The binder covers a surface of the Tyr recombinase domain of the XerD-like tyrosine recombinase from Streptococcus mutans, where strands bearing hydrophobic side chains are flanked by helices and loops with many charged residues.

Target sequence: PLLTPAYQEVDLSVLYRKIGDSKGQLIALLIVELGLSPSEIIQLKWENIALEFQVLTIVNEKVMRILEIPQLLLPYLEGEHKAVYLFDNKGEAYSRQWLFQKLNYYLASVDLSQMTAQKLREQYIIKEKNKGTAILDLTRKLGLKSPVTLEKYFKN

Starting design, a 66-residue minibinder: MPLSRKERVAEFLAFLRRQARDFRGKVASSRRAMFGGGDDDDDDDRTFRIDADQLIEIIDAILSDD

The two are predicted to dock like this:
Amino acid sequence: PLLTPAYQEVDLSVLYRKIGDSKGQLIALLIVELGLSPSEIIQLKWENIALEFQVLTIVNEKVMRILEIPQLLLPYLEGEHKAVYLFDNKGEAYSRQWLFQKLNYYLASVDLSQMTAQKLREQYIIKEKNKGTAILDLTRKLGLKSPVTLEKYFKN
Amino acid sequence: MPLSRKERVAEFLAFLRRQARDFRGKVASSRRAMFGGGDDDDDDDRTFRIDADQLIEIIDAILSDD
């Protein structure tokens, strides 16, 4: 067949190395492990997280969904929860610009300057597909209204 | 004293109820701010999504014998 897989998993093992309190690392992990968008990440509140059940809720303008928290993320979410937002700017959410700045700085520091938030979210999609997740289930996990934007990853 | 399985399920449902109410409250506030325009704002696309299989998995984890 002429179809060479255009969407392949990239070696992102460096994202999982223990690095102190790097906000950029946590942002990258939220994208690659949960498929969150930048807007969803800056709006995530501690009240949306229920660690005792290992779940969190994600809200965008049209969809609220519940996601299981991967085990590897739990250490980043433990501790005191007096702030409003996971990434808290004195009680307010940061901007998407702030998020891109933190993410891109971190990615450059680990020699992944070619990666972007979009490419990290694509890696989440590719990993889920390779694990056998059906397109409609992935549509729901990503908070999408339809599978249309995912169809290119599932073509064969 | 650790919570019973019944109490843990109740706490999970309370968490979900709070999340859903907060989401619905955003809709009510938006509609109130749109005075004079009537009720033509299309919120039909707004959904709270929990897959039945996902919900079962979470509840089963709470009720796990191990």
């Amino acid at each position: 067949p002429l179809l060479t897989p255009a969407y392949q998993e990239v070696d992102l093992s460096v994202l999982y190395r223990k690095i102190g309190d790097s906000k950029g690392q946590l942002i990258a992990l939220l994208i690659v492990e949960l498929g969150l968008s930048p807007s969803e990440i800056i709006q995530l509140k501690w009240e949306n997280i229920a660690l005792e059940f290992q779940v969190l809720t994600i809200v965008n303008e049209k969809v609220m969904r519940i996601l299981e928290i991967p085990q590897l993320l739990l250490p980043y979410l433990e501790g005191e929860h007096k702030a409003v937002y996971l990434f808290d700017n004195k009680g307010e959410a940061y901007s998407r610009q702030w998020l891109f700045q933190k993410l891109n700085y971190y990615l450059a520091s680990v020699d992944l300057s070619q990666m972007t938030a979009q490419k990290l979210r694509e890696q989440y999609i590719i990993k889920e597909k390779n694990k056998g997740t059906a397109i409609l289930d992935l549509t729901r996990k990503l908070g999408l209204k339809s599978p249309v934007t995912l169809e290119k990853y599932f073509k064969n | 004293m650790p919570l019973s399985r019944k109490e843990r399920v109740a706490e999970f449902l309370a968490f979900l109820r709070r999340q859903a109410r907060d989401f619905r409250g955003k809709v009510a506030s938006s509609r109130r701010a749109m005075f004079g325009g009537g009720d033509d704002d299309d919120d039909d696309d707004r959904t709270f999504r929990i897959d039945a299989d996902q919900l079962i998995e979470i509840i089963d984890a709470i009720l796990s014998d191990d």

All structures and effects on binding described here come from computation, and none has been measured in the laboratory. Each candidate adds binder mutations to the running best, initially the starting design, and is compared with it.

What does F12Y+R46K do? F12, in the binder's first helix, rests against target F53 and I66, while loop residue R46 grazes target E61 and K62.

Prediction: Computed binding goes down, and the model cannot place the binder reliably. The added hydroxyl may suit this hydrophobic patch poorly, but the two mutations are not tested separately.

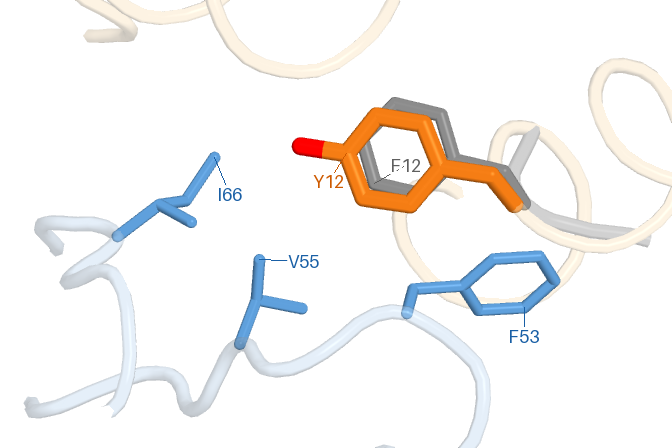
F12Y near target F53, V55 and I66, with the old side chain gray, the new one orange and target residues blue. Only one of the repeated predictions is pictured each time, with dashes for its possible hydrogen bonds; the text counts only contacts that most of the models share.

How does F15W+F48I fare? F15, in the first helix, lies against target N48, I49, A50 and T57, and loop residue F48 against target M64.

Prediction: It ranks far higher and becomes the running best. W15 keeps the old contacts, reaches target V55 and L56, and hydrogen-bonds to the backbone of target E47. I48 still meets target M64. The larger indole and its NH donor offer a plausible explanation, though I48 may contribute.

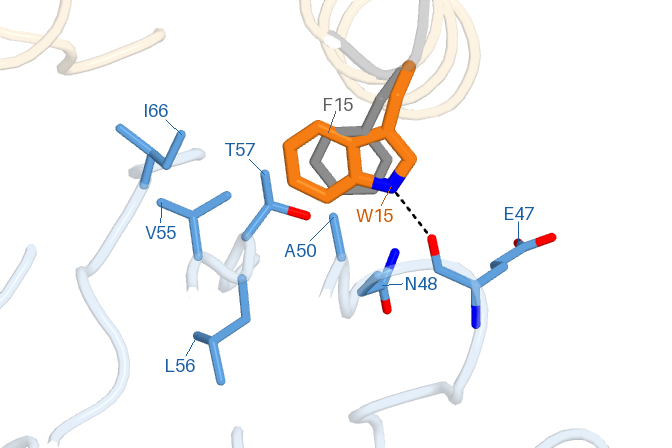
F15W among target E47, N48, A50, V55, L56 and T57.

What about R49D? This loop arginine touches target V63 and R140, pairs backbone to backbone with target M64, and hydrogen-bonds to the backbone of target L144.

Prediction: Computed binding goes up, and the mutation is carried forward. D49 retains only the backbone pairing and the contact with target R140. A negative charge probably suits the neighborhood of target R140 and K145 better than a positive one.

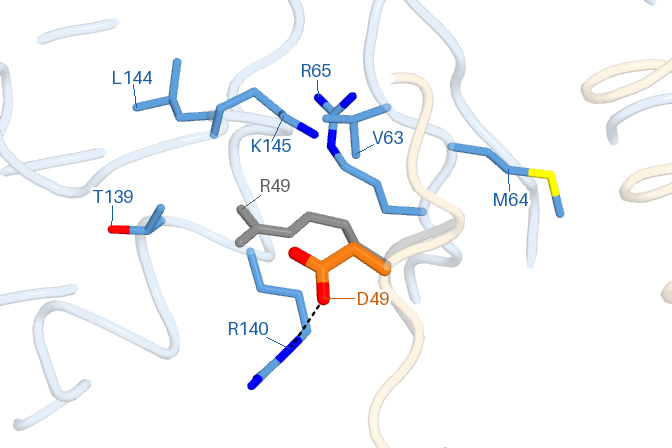
R49D near target V63, M64, R140, L144 and K145.

Does E57Q matter? E57, in the binder's second helix, sits near the similarly negative target E68.

Prediction: The ranking hardly moves, so E57 stays. Q57 makes no lasting target contact, and any repulsion it relieves seems minor.

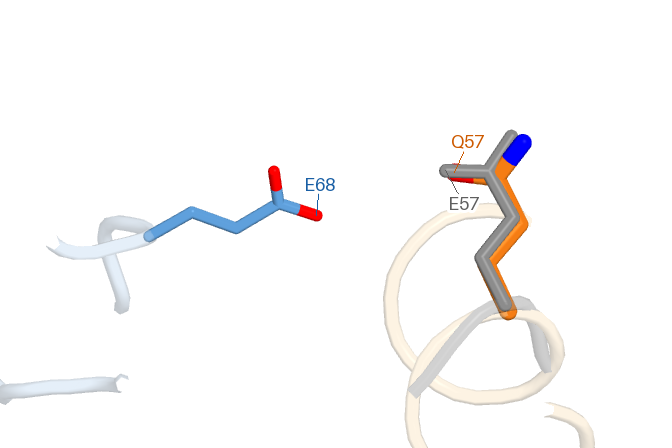
E57Q beside target E68.

What follows from S30R+D51T? S30, in the first helix, has no stable target contact, and loop residue D51 leans on target R140.

Prediction: The pair is predicted to boost binding and joins the running best. R30 finds no steady partner, T51 still touches target R140, and binder I50 gains contact with target R65. The loop may settle more favorably, but the contacts do not show which mutation is responsible.

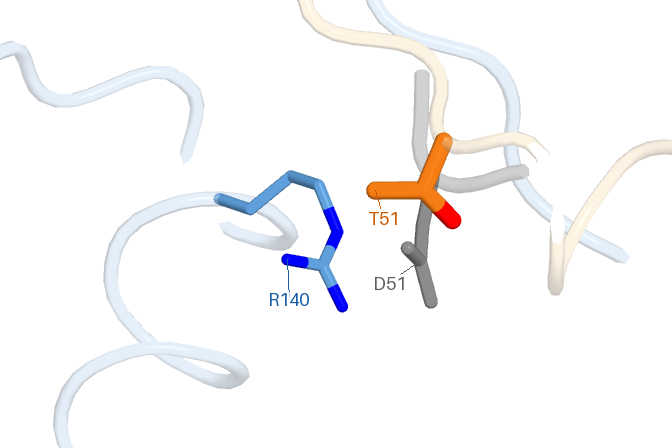
D51T beside target R140.

Where does Q19S+T47S rank? Q19, in the first helix, touches target T57 and M64 and hydrogen-bonds to target N48, T57 and the E47 backbone. Loop residue T47 pairs with the backbone of target K62 and M64 and hydrogen-bonds to target K145.

Prediction: It ranks far lower. S47 preserves the loop's bonds, whereas S19 keeps its packing but loses its hydrogen bonds. Serine is probably too short to reach those partners, making Q19S the likelier cause.

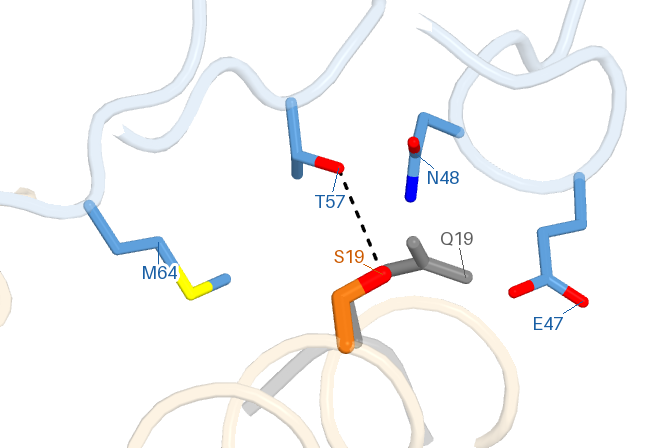
Q19S with target E47, N48, T57 and M64.

What happens with R46A, which trims a loop side chain resting on target K62?

Prediction: Computed binding holds level, and the mutation is not kept. A46 still touches target K62, and binder R30 gains a hydrogen bond to the backbone of target E61. The long arginine appears dispensable.

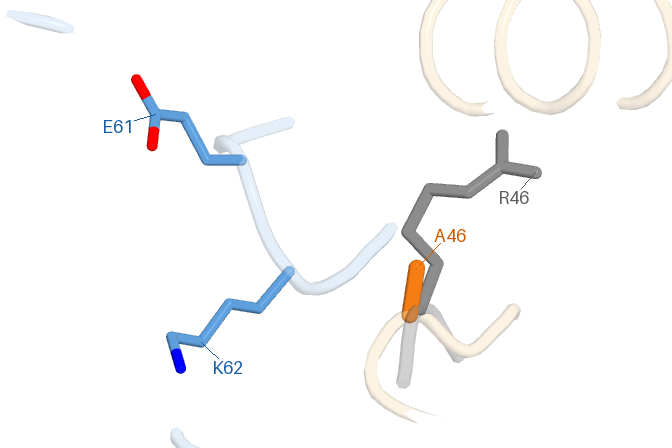
R46A near target E61 and K62.

How about two loop aromatics, R46W+D49Y? R46 contacts target K62, while D49 touches target R140 and pairs with the backbone of target M64.

Prediction: This candidate is far less likely to bind, by the model. Y49 keeps the pairing, touches target V63, R65, R140 and G143, and bonds to the backbone of target L144. However, W46 only brushes target K62 and K145, and binder D45 loses its salt bridge to the former and its backbone hydrogen bond to the latter. Elsewhere, binder R8 loses a hydrogen bond and R30 gains one. Added bulk or the lost negative charge may outweigh the new contacts.

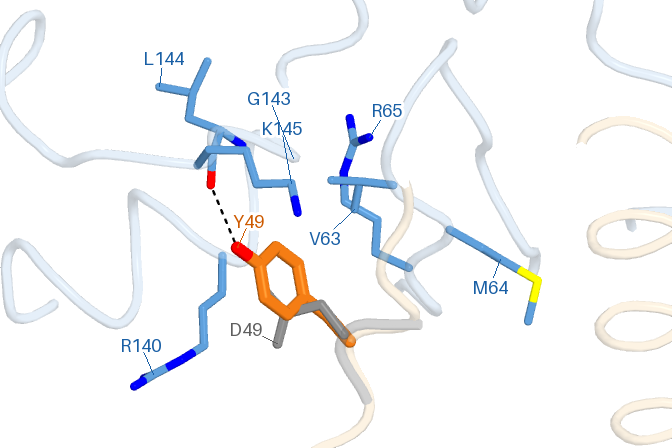
D49Y among target V63, M64, R65, R140, G143 and L144.

Does D65S make a difference? D65, near the binder's C-terminus, has no regular partner on the target.

Prediction: The two designs rank about equally, and D65 remains. S65 is also unengaged. Binder R30 gains a salt bridge to target E61 while binder R8 loses its bond to the backbone of target E52, changes that may offset each other.

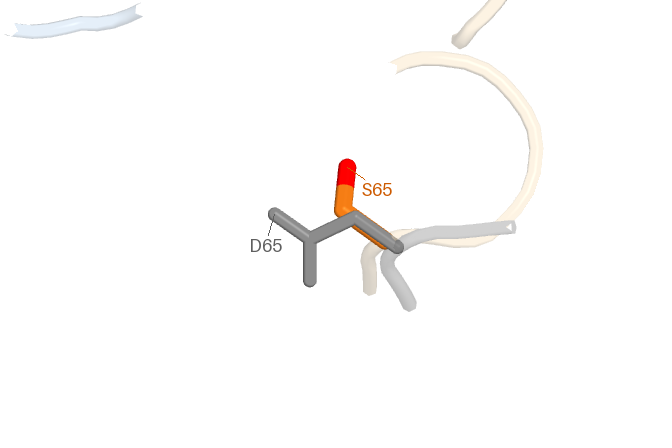
D65S, with no target residue close enough to draw.

What does R5K+M34A do, at two first-helix positions lacking persistent target contacts?

Prediction: Computed binding is essentially unchanged, and the running best stands. Neither replacement engages the target, which probably explains the indifference.

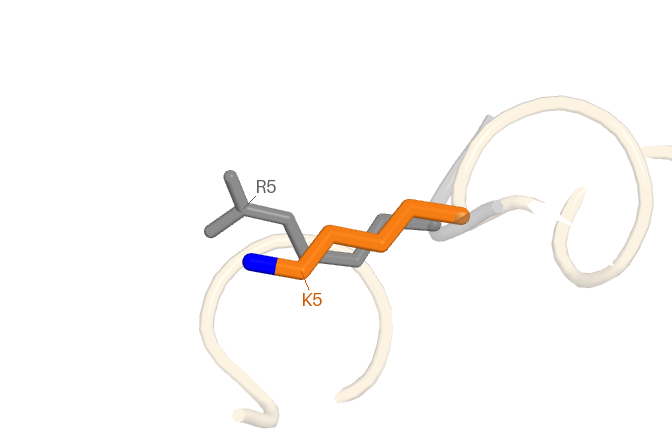
R5K, with no target residue near enough to show.

And R5K+T47E? R5 has no steady partner, while T47 bonds to the backbone of target K62 and M64 and to target K145.

Prediction: The result is a near tie, and neither mutation is adopted. K5 stays unengaged. The binder's new glutamate keeps the backbone bonds and forms a salt bridge with target K145, suggesting that backbone pairing counts for more here than side-chain identity.

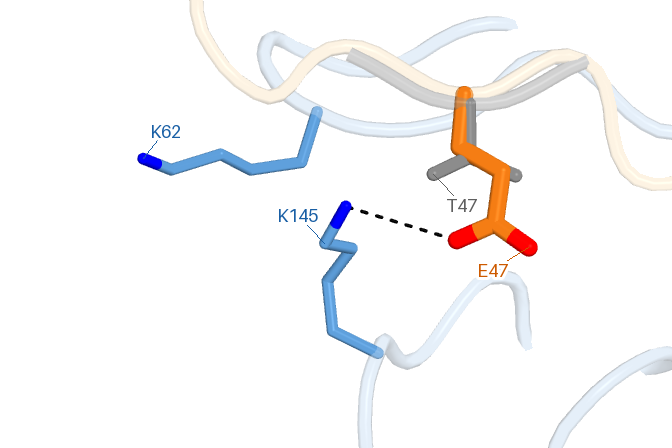
T47E near target K62 and K145.

What is the effect of R8K? This first-helix arginine hydrogen-bonds to the backbone of target E52.

Prediction: There is little change in rank, so R8 stays. K8 loses the bond and only skims target F53, so that bond seems to contribute little.

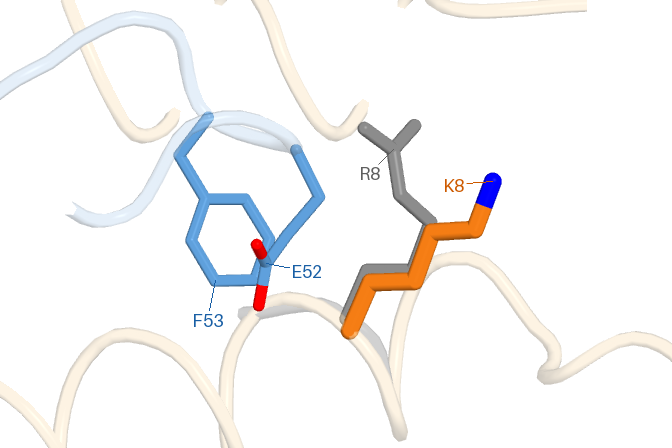
R8K beside target E52 and F53.

How does R46N+I48T compare? In the binder's loop, R46 lies against target K62 and I48 against target M64.

Prediction: It comes out behind in the prediction. N46 merely grazes target K145, and T48 scarcely reaches target M64. Binder D45 loses its salt bridge to target K62, and binder T47 its bond to target K145. Since position 46 tolerates alanine, reduced hydrophobic contact at 48 is a reasonable suspect, though asparagine may also disturb the loop.

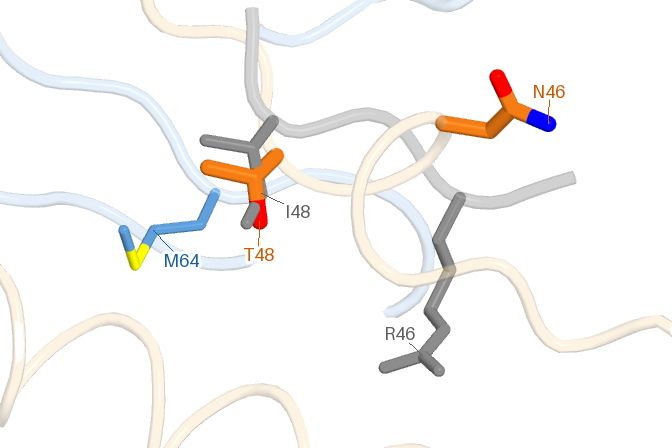
R46N+I48T near target M64, with the old binder laid onto the new pose.

Does D53E+D66N shift anything? Neither D53, in the second helix, nor the binder's terminal D66 holds a target contact.

Prediction: Computed binding stays about the same, and the pair is set aside. These conservative replacements likewise find no steady partners.

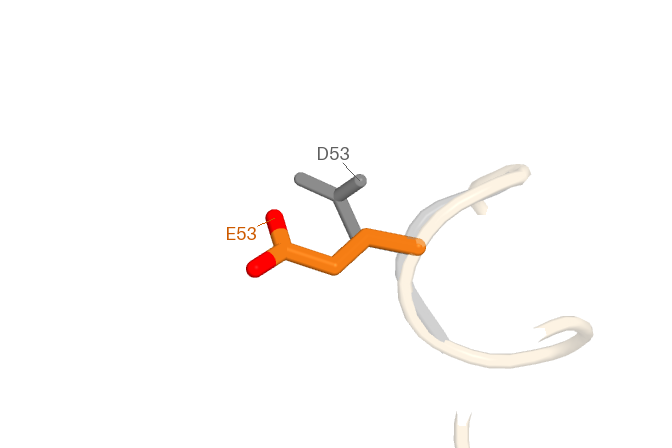
D53E, with no target residue within drawing range.

What comes of F12M+Q54K? F12 sits against target F53 and I66, and Q54, in the second helix, hydrogen-bonds to the backbone of target I66.

Prediction: The pair is predicted to diminish binding greatly, leaving no dependable pose. Losing the aromatic ring, the glutamine's hydrogen bond or both could be responsible.

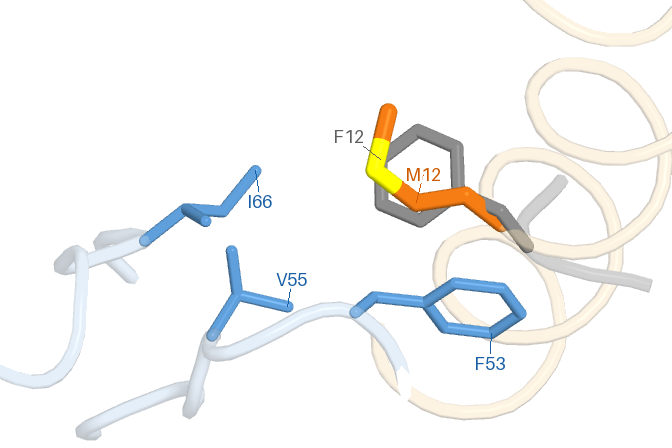
F12M with target F53, V55 and I66.

What about A20K, where a first-helix alanine touches target M64?

Prediction: Computed binding falls steeply, and the binder's placement becomes uncertain. A long, charged lysine probably cannot fit where a methyl group meets methionine.

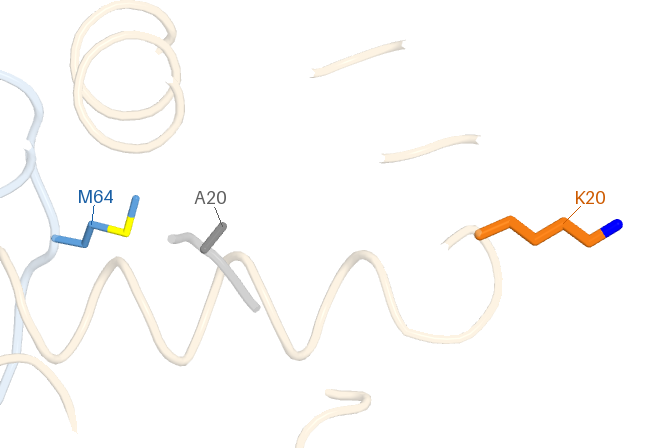
A20K near target M64, with the variant laid onto the earlier design's pose.

How does Q19N+D22S do? Q19 hydrogen-bonds to target E47, N48 and T57 and touches target M64, while D22, on the same helix, lies near the like-charged target E47.

Prediction: It comes out far behind, with no trustworthy pose from which to read contacts. As with serine, a shorter side chain at 19 may miss its partners, although neither replacement is tested alone.

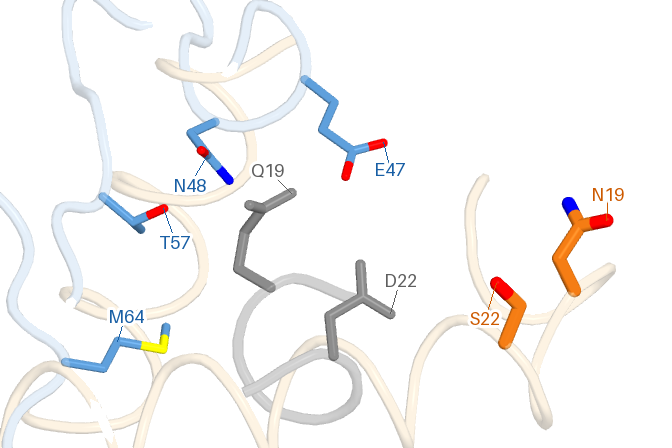
Q19N+D22S near target E47, N48, T57 and M64, with the variant laid onto the earlier design's pose.

The overall best design carries F15W+S30R+F48I+R49D+D51T. It ranks far higher than the start, and its interface is predicted with confidence.

Final sequence: MPLSRKERVAEFLAWLRRQARDFRGKVASRRRAMFGGGDDDDDDDRTIDITADQLIEIIDAILSDD

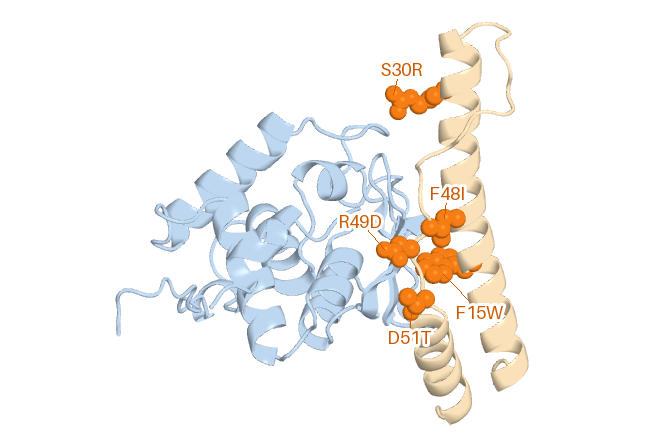
The final complex, with the target pale blue, the binder pale orange and side chains that differ from the start as orange spheres.

Against this target, the predictions favor a binder helix that combines hydrophobic packing with hydrogen bonds: phenylalanine at 12 against target F53 and I66, tryptophan at 15 reaching target V55 to T57, glutamine at 19 bonding to target E47, N48 and T57, and a small alanine at 20 against target M64. In the binder's loop, they favor backbone pairing through 47 and 49, a hydrophobic side chain at 48, and aspartates at 45 and 49 near target K62 and R140. R30 and T51 are favored as a pair, for unclear reasons.

The model argues against lysine at 20 and, with the caution due to paired mutations, against replacing F12, shortening Q19, making 48 polar or putting aromatics at both 46 and 49. Mutations tried near the binder's ends leave predicted binding much as it is.